Editing a nanobody against the mRNA interferase YoeB

The target is the bacterial mRNA interferase YoeB: MPKIAELRPDLQEYIHVHGLWKKWVKAKSLFENNPFHASLNTELLEPKHRAIYSFRLDKKYRALFVYLGEEVEVFAITKHYRKS

The starting nanobody, numbered sequentially and not by an antibody scheme, is: QVQLVESGGGLVQAGGSLRLSCAASGRFGYLVIMGWYRQAPGKQRELVAAIIAERKPNYGDFVKGRFTISRGNAKNTVYLQMNSLSVEDTAVYYCAAEESEGGSFTFRPDDEYDYWGQGTQVTVSS

The two are predicted to dock like this:
Amino acid sequence: MPKIAELRPDLQEYIHVHGLWKKWVKAKSLFENNPFHASLNTELLEPKHRAIYSFRLDKKYRALFVYLGEEVEVFAITKHYRKS
Amino acid sequence: QVQLVESGGGLVQAGGSLRLSCAASGRFGYLVIMGWYRQAPGKQRELVAAIIAERKPNYGDFVKGRFTISRGNAKNTVYLQMNSLSVEDTAVYYCAAEESEGGSFTFRPDDEYDYWGQGTQVTVSS
């Protein structure tokens, strides 16, 4: 199962400032157990060849990530993203 | 705003190597994607290589292991090591970057990055 690499300090601060820590911990646990857990709504984003994915933290926030072989790097946490 | 400045282009003999550099300057957040595109006369601009986030390089199909992209220590510089060059690699090479600031990131088509450099000419002679 994929492991999420340690978040950059600025993302940790973002999670803290927006009160997202509990949601992050839960989503990370679900993801590392099963990336396809229904509540995550994991999806491959356009353009598909960039291999950028997202999973939900809640109704507003998503984590954006890429695979690094066995690990996953989350590089952004965002309220909005555009499909295509 | 951000300025991207390419260097390292020039004339090289077929089979030779070049190393391109791109440095970002100005005020910016995290440059989540940095990379290289190229455009030859009469052709569309195409992806050469990109680094997404810290460690995921992505290459155009034509690269076939000949080029290596890497990121500098300060993460505002990207390099392209180009080996085994051929005349078909002759093009203007452009540095490009996409920014993520805080929780903001905009998805774009491949050729619509937030920032583009002016380009550096690479000419491969036979």

All structures and effects on binding here are computed, not measured, and rest on a model's judgement of the predicted interface.

1. With the binder edits Y30F, V32W, K56R and T106V, interaction with the target is predicted to be favoured. In CDR1, F30 still rests against target R8, while W32 reaches target I52 as well as F75. In CDR2, R56 keeps the lysine's contact with target V66, adds L68 and hydrogen-bonds to the backbone of target R50. V106 in CDR3 only grazes the target's tail. No edit can be credited alone, and all four are carried forward.

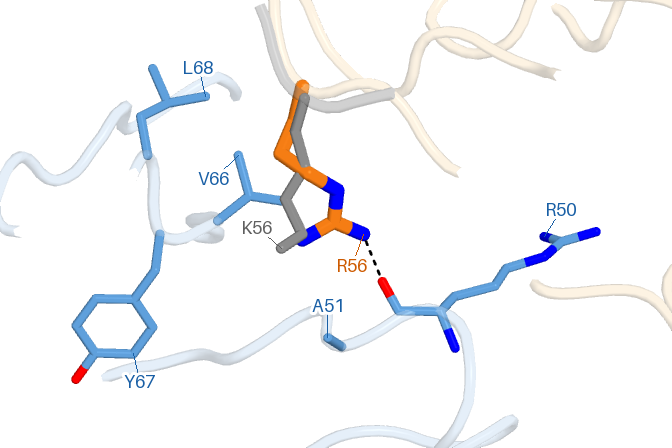
Binder edit K56R is shown with the old side chain in gray, the new one in orange, and target residues including R50, V66 and L68 in blue. Each close-up shows one of several predicted models, with close polar atoms joined by dashes; some don't hold up in repeat predictions, and the text doesn't count them.

2. The model suggests that I52M, R55V, R56N and D110T leave affinity far lower than before. The edits remove the charges that pair binder R55 with target E71 and binder D110 with target R50, and they alter the packing side chains at 52 and 56. No reliable complex emerges, so the damage cannot be apportioned.

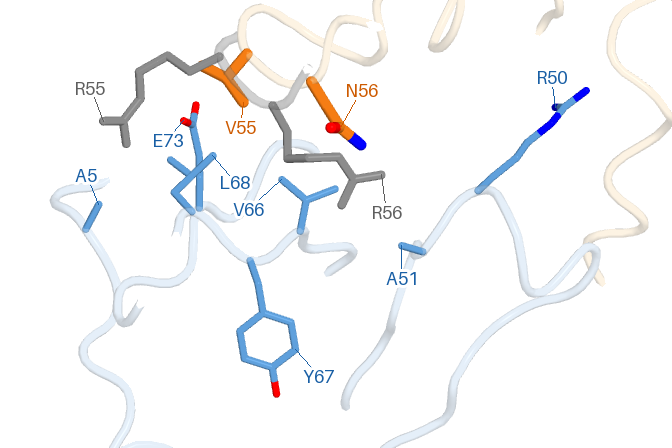
Binder edits R56N and R55V appear beside target R50, V66, L68 and E73.

3. The binder with R56F is expected to bind far less avidly than the best design so far. Phenylalanine could in principle cover target V66 and L68, but its ring cannot donate arginine's hydrogen bond to the target R50 backbone. The binder's placement becomes uncertain, suggesting that hydrophobic bulk alone is not enough here.

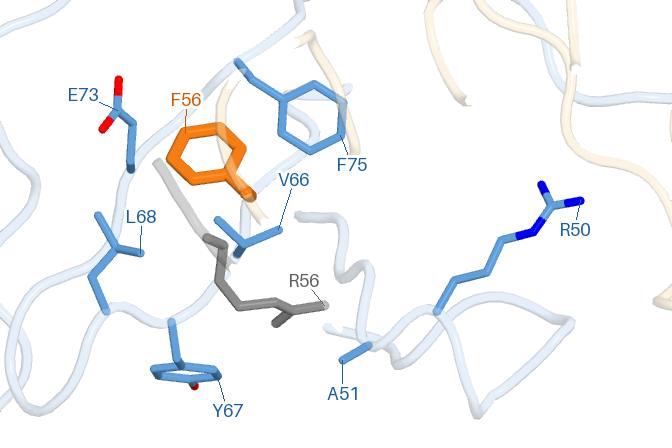
Binder edit R56F is shown with target R50, V66, L68 and F75.

4. Under F30E, I52Y and F107Y, the modelled interaction is strongly disfavoured. Beforehand, binder F30 lies against target R8, binder I52 against target R50 and I52, and F107 in CDR3 against target L45, I52 and Y81. Each edit adds polarity to a nonpolar side chain, which may spoil this packing, but there is no dependable structure to confirm it.

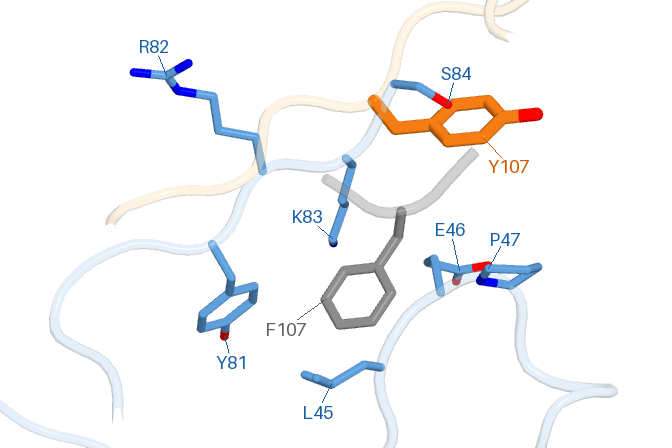
Binder edit F107Y is laid onto the earlier design's pose near target L45, Y81, R82 and S84.

5. The model suggests that R56K, N58V, R108K and P109S lower affinity sharply. Binder N58 and P109 previously only skim the target, while R108 makes a backbone hydrogen bond to target R50. Reverting R56 may cost its hydrogen bond, yet the starting design docks with lysine there, so that edit alone need not explain why this variant cannot be placed convincingly.

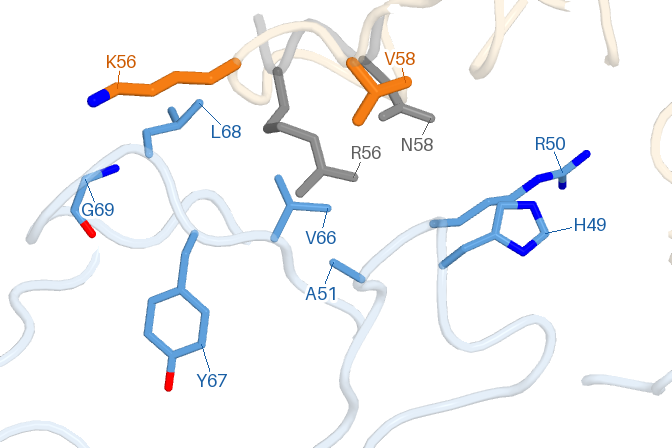
Binder edits R56K and N58V are overlaid on the earlier pose with target H49, R50, V66 and L68.

6. With W32F, A53I and R55Y, the binder is predicted to bind much less avidly than the best design so far. Binder W32 and A53 both adjoin target F75, and a branched isoleucine at 53 may crowd that spot. Tyrosine at 55 also cannot keep the salt bridge to target E71. The resulting complex is too uncertain to separate these possibilities.

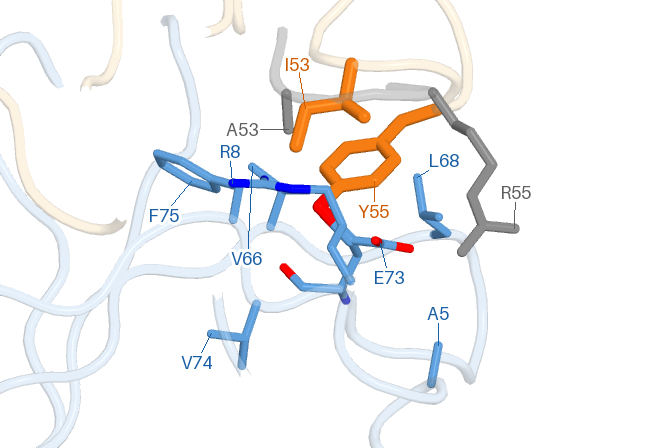
Binder edits R55Y and A53I are drawn with target V66, L68, E73 and F75.

7. Under I52L and R55Y, interaction is computed to be strongly disfavoured. Leucine preserves the hydrophobic character of binder position 52 but changes its shape beside target R50 and I52. Tyrosine removes the positive charge facing target E71. The lost charge seems the likelier cause, although the edits are not tested apart and no trustworthy docking results.

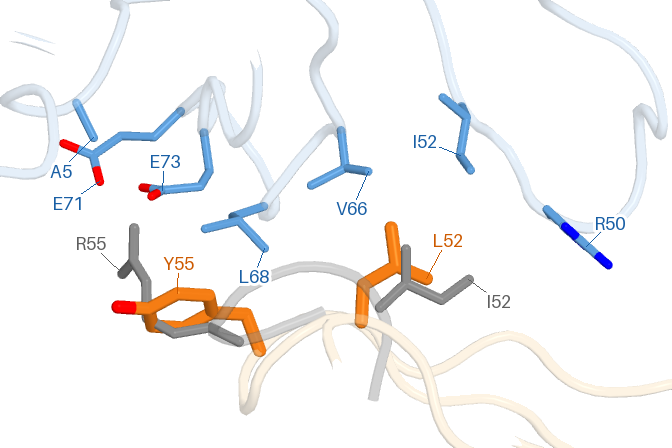
Binder edits R55Y and I52L appear with target R50, I52, L68 and E71.

8. The model suggests that G102P leaves affinity higher than before. This CDR3 glycine has no consistent partner, whereas proline nestles against target D10, L11 and Y14, and neighbouring G103 gains a main-chain hydrogen bond with target I77. Proline probably helps by supplying nonpolar surface and stiffening the loop. Binder I52 and F105 give up some contacts, but the edit is kept.

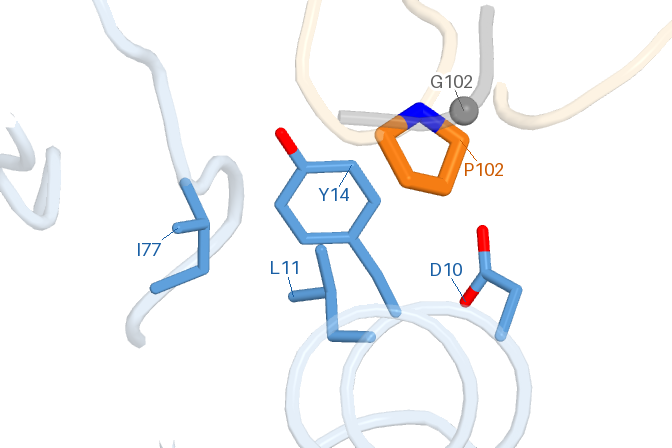
Binder edit G102P is shown with target D10, L11, Y14 and I77, the old binder being laid onto the new pose.

9. The binder with P109A and Y113R is expected to bind far less avidly than the best design so far. Both CDR3 residues previously just brush target R50. A109 gains a backbone hydrogen bond to it, but R113 brings a positive charge close to that same arginine, and binder R55 loses its backbone hydrogen bond to target E73. Repulsion is a plausible cause, as is loosening the loop by removing proline.

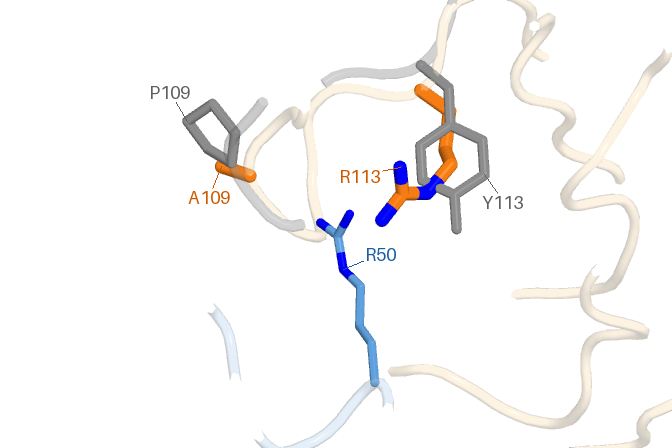
Binder edits P109A and Y113R are shown beside target R50.

10. With F30M, G103A, F107D and Y113F, interaction is predicted to be heavily disfavoured. F107D puts a charge where a ring lies on the hydrophobic target residues L45 and I52, and G103A restricts a backbone that bonds to target I77. The ring against target R8 also goes, while Y113F alters only a marginal contact. The model settles on no clear arrangement, leaving the cause open.

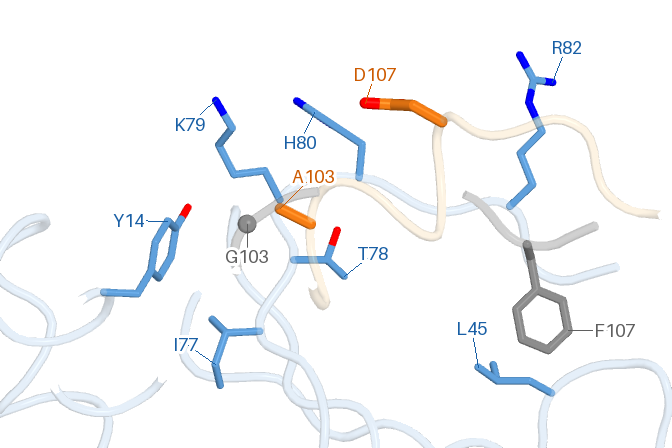
Binder edits F107D and G103A are superimposed on the earlier pose with target L45, I77, T78 and K79.

11. The model suggests that P57W leaves affinity far lower than before. Binder P57 in CDR2 makes only glancing contact with target L68, and tryptophan finds no lasting partner. The contacts do not explain so large a loss, though proline may help shape the loop that presents R55 and R56.

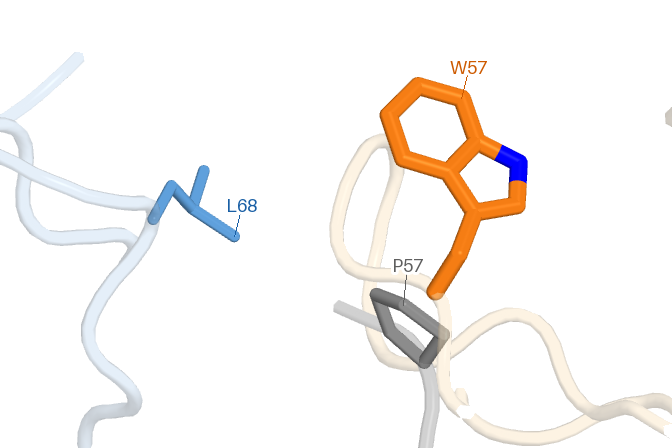
Binder edit P57W is drawn with target L68.

12. With R55Y, G103Y, S104K and Y113N, the binder is expected to bind much less avidly than the best design so far. Binder R55, by now salt-bridged to target E71 and E73, loses its charge, and G103 acquires a large ring where its backbone meets target I77. Either could matter more than the peripheral edits at 104 and 113, but the predicted complex is too doubtful to tell.

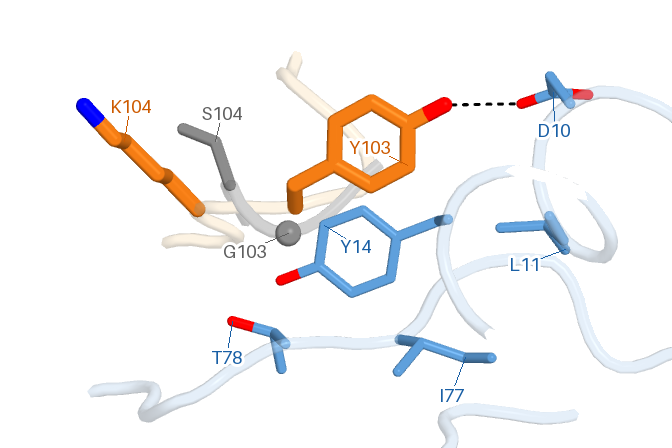
Binder edits G103Y and S104K appear with target D10, Y14, I77 and T78.

13. Under I33H and D110Y, the modelled interaction is strongly disfavoured. Binder position 33 stays at the fringe of target R50. At 110, tyrosine keeps a backbone hydrogen bond to R50 but loses aspartate's salt bridge to it, along with the hydrogen bond and packing at target H49. These losses probably matter, even though binder E98 and D111 form new salt bridges to R50.

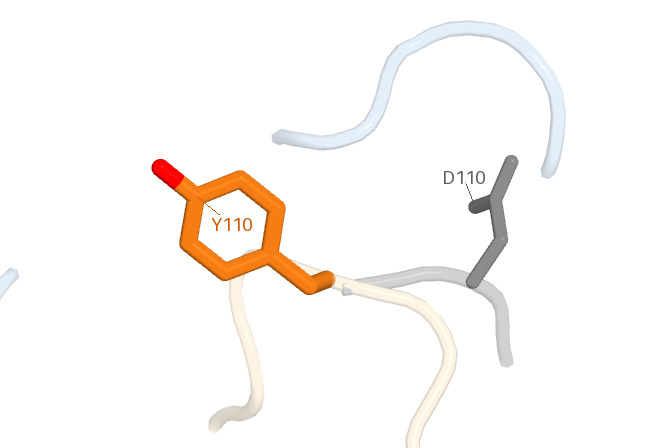
Binder edit D110Y is shown with the old binder laid onto the new pose and no target residue near enough to draw.

14. The model suggests that G103W greatly reduces affinity. Binder G103 makes a main-chain hydrogen bond with target I77, and with tryptophan there the binder has no well-defined position. This single edit suggests that the close backbone approach needs glycine's small size or flexibility, which fits the earlier variants containing G103A and G103Y.

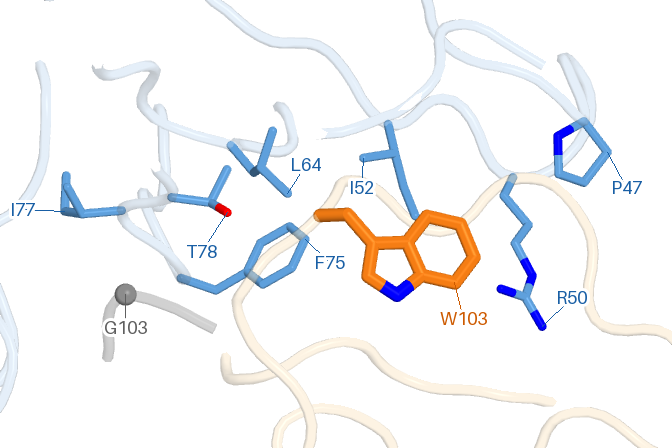
Binder edit G103W is laid onto the earlier pose with target I52, L64, F75 and I77.

15. The binder with A53L is predicted to bind far less avidly than the best design so far. Leucine retains alanine's contacts with target E73 and F75 and adds V66, and further contacts appear elsewhere. However, binder E54 and R55 lose their backbone hydrogen bonds to target E73. The larger side chain probably displaces CDR2 from the target strand, at a cost that extra packing does not repay.

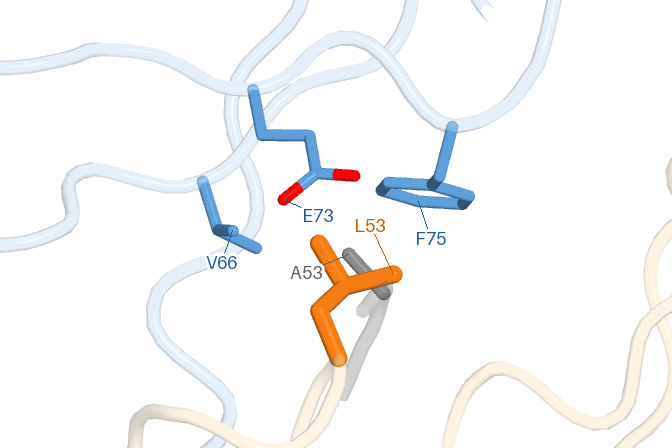
Binder edit A53L is shown among target V66, E73 and F75.

16. With F30I, interaction is computed to be strongly disfavoured. Phenylalanine lies against target R8, whereas isoleucine only skims R8 and D10. Elsewhere, binder F107 loses target L45, although binder I52 and R56 gain packing. A flat aromatic ring probably suits arginine's planar charged group, consistent with the starting tyrosine making the same contact.

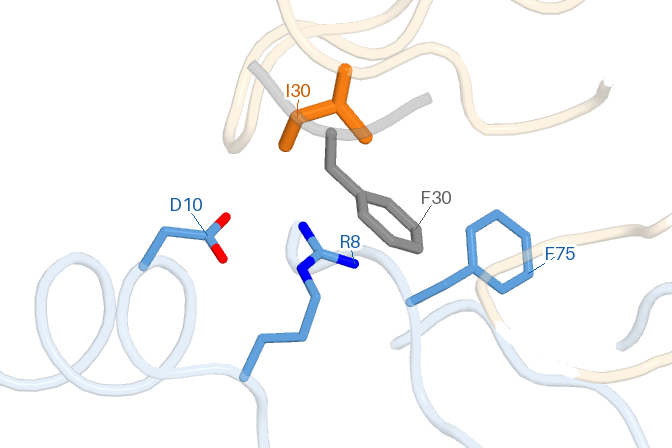
Binder edit F30I appears with target R8, D10 and F75.

17. The model suggests that W32P and A53G leave affinity higher than before. P32 keeps tryptophan's contact with target F75 but not with target I52, and G53 only brushes target E73 and F75. Binder I52 now settles against target I52, V66 and F75, while P102 loses target D10. Removing bulk may let the binder seat better on this hydrophobic patch. The edits are not separated, and both are carried forward.

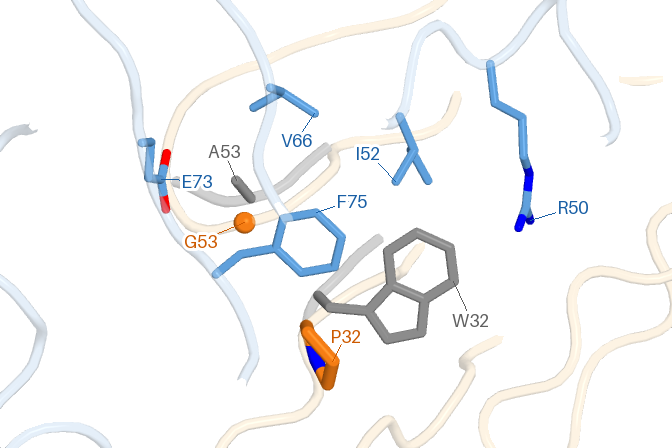
Binder edits A53G and W32P are drawn with target I52, V66, E73 and F75.

18. The binder with S100A, E101R and S104N is expected to bind more avidly than the best design so far. These CDR3 residues make only light contacts: A100 with target L64, A76 and T78, R101 with T78, and N104, newly, with H80. Binder P102 gains packing against target K79, while F107 loses target L45. The loop may be resettling, but the contacts do not clearly explain the gain. All three edits are kept.

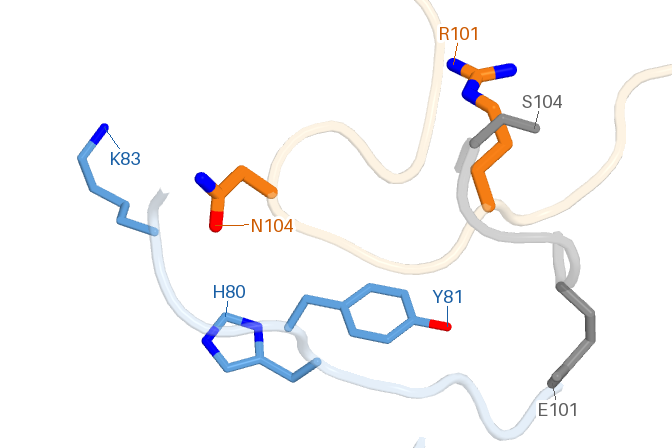
Binder edits E101R and S104N are shown with target H80, Y81 and K83, the old binder being overlaid on the new pose.

Variant 18 is the best design overall, with a confidently modelled interface and far better predicted binding than the start. It differs from the starting nanobody by Y30F, V32P, A53G, K56R, S100A, E101R, G102P, S104N and T106V.

Its sequence is: QVQLVESGGGLVQAGGSLRLSCAASGRFGFLPIMGWYRQAPGKQRELVAAIIGERRPNYGDFVKGRFTISRGNAKNTVYLQMNSLSVEDTAVYYCAAEEARPGNFVFRPDDEYDYWGQGTQVTVSS

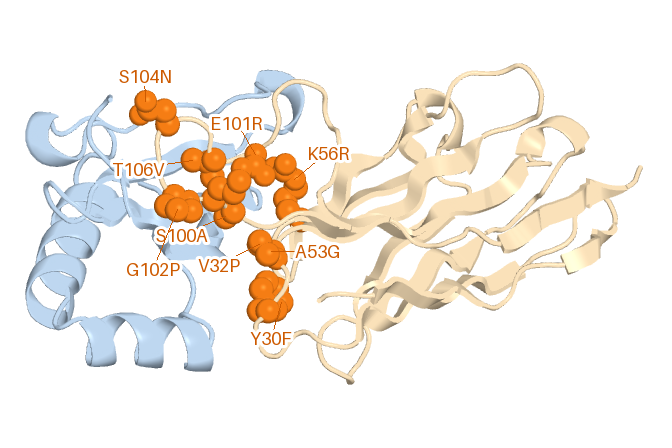
The whole final complex shows the target in pale blue and the binder in pale orange, with side chains that differ from the start as orange spheres.

The predictions favour a binder that covers the target's hydrophobic strands without crowding them. Binder P32, I52 and F107 supply nonpolar surface over target I52, L64, V66 and F75, and V106 meets target L45. An aromatic ring at binder position 30 suits target R8. Arginine is favoured at 55, where it pairs with target E71, and at 56, where it both packs and hydrogen-bonds to the target backbone. Around the target R50 side chain, the predictions prefer acidic residues: binder E98 and D111 form the final salt bridges, and D110, an earlier partner, appears worth retaining.

Loop shape seems to matter as well. The predictions favour proline at binder positions 57 and 102, glycine at 103, whose backbone now bonds to target R62 and K79, and a very small residue at 53, so that E54 and R55 keep their backbone hydrogen bonds to target E73. They argue against bulk at 53 or 103 and against losing the ring at 30 or the arginine at 56. On the weaker evidence of combined edits, they also discourage removing the charge at 55, making 107 polar, or placing a positive charge at 113 beside target R50.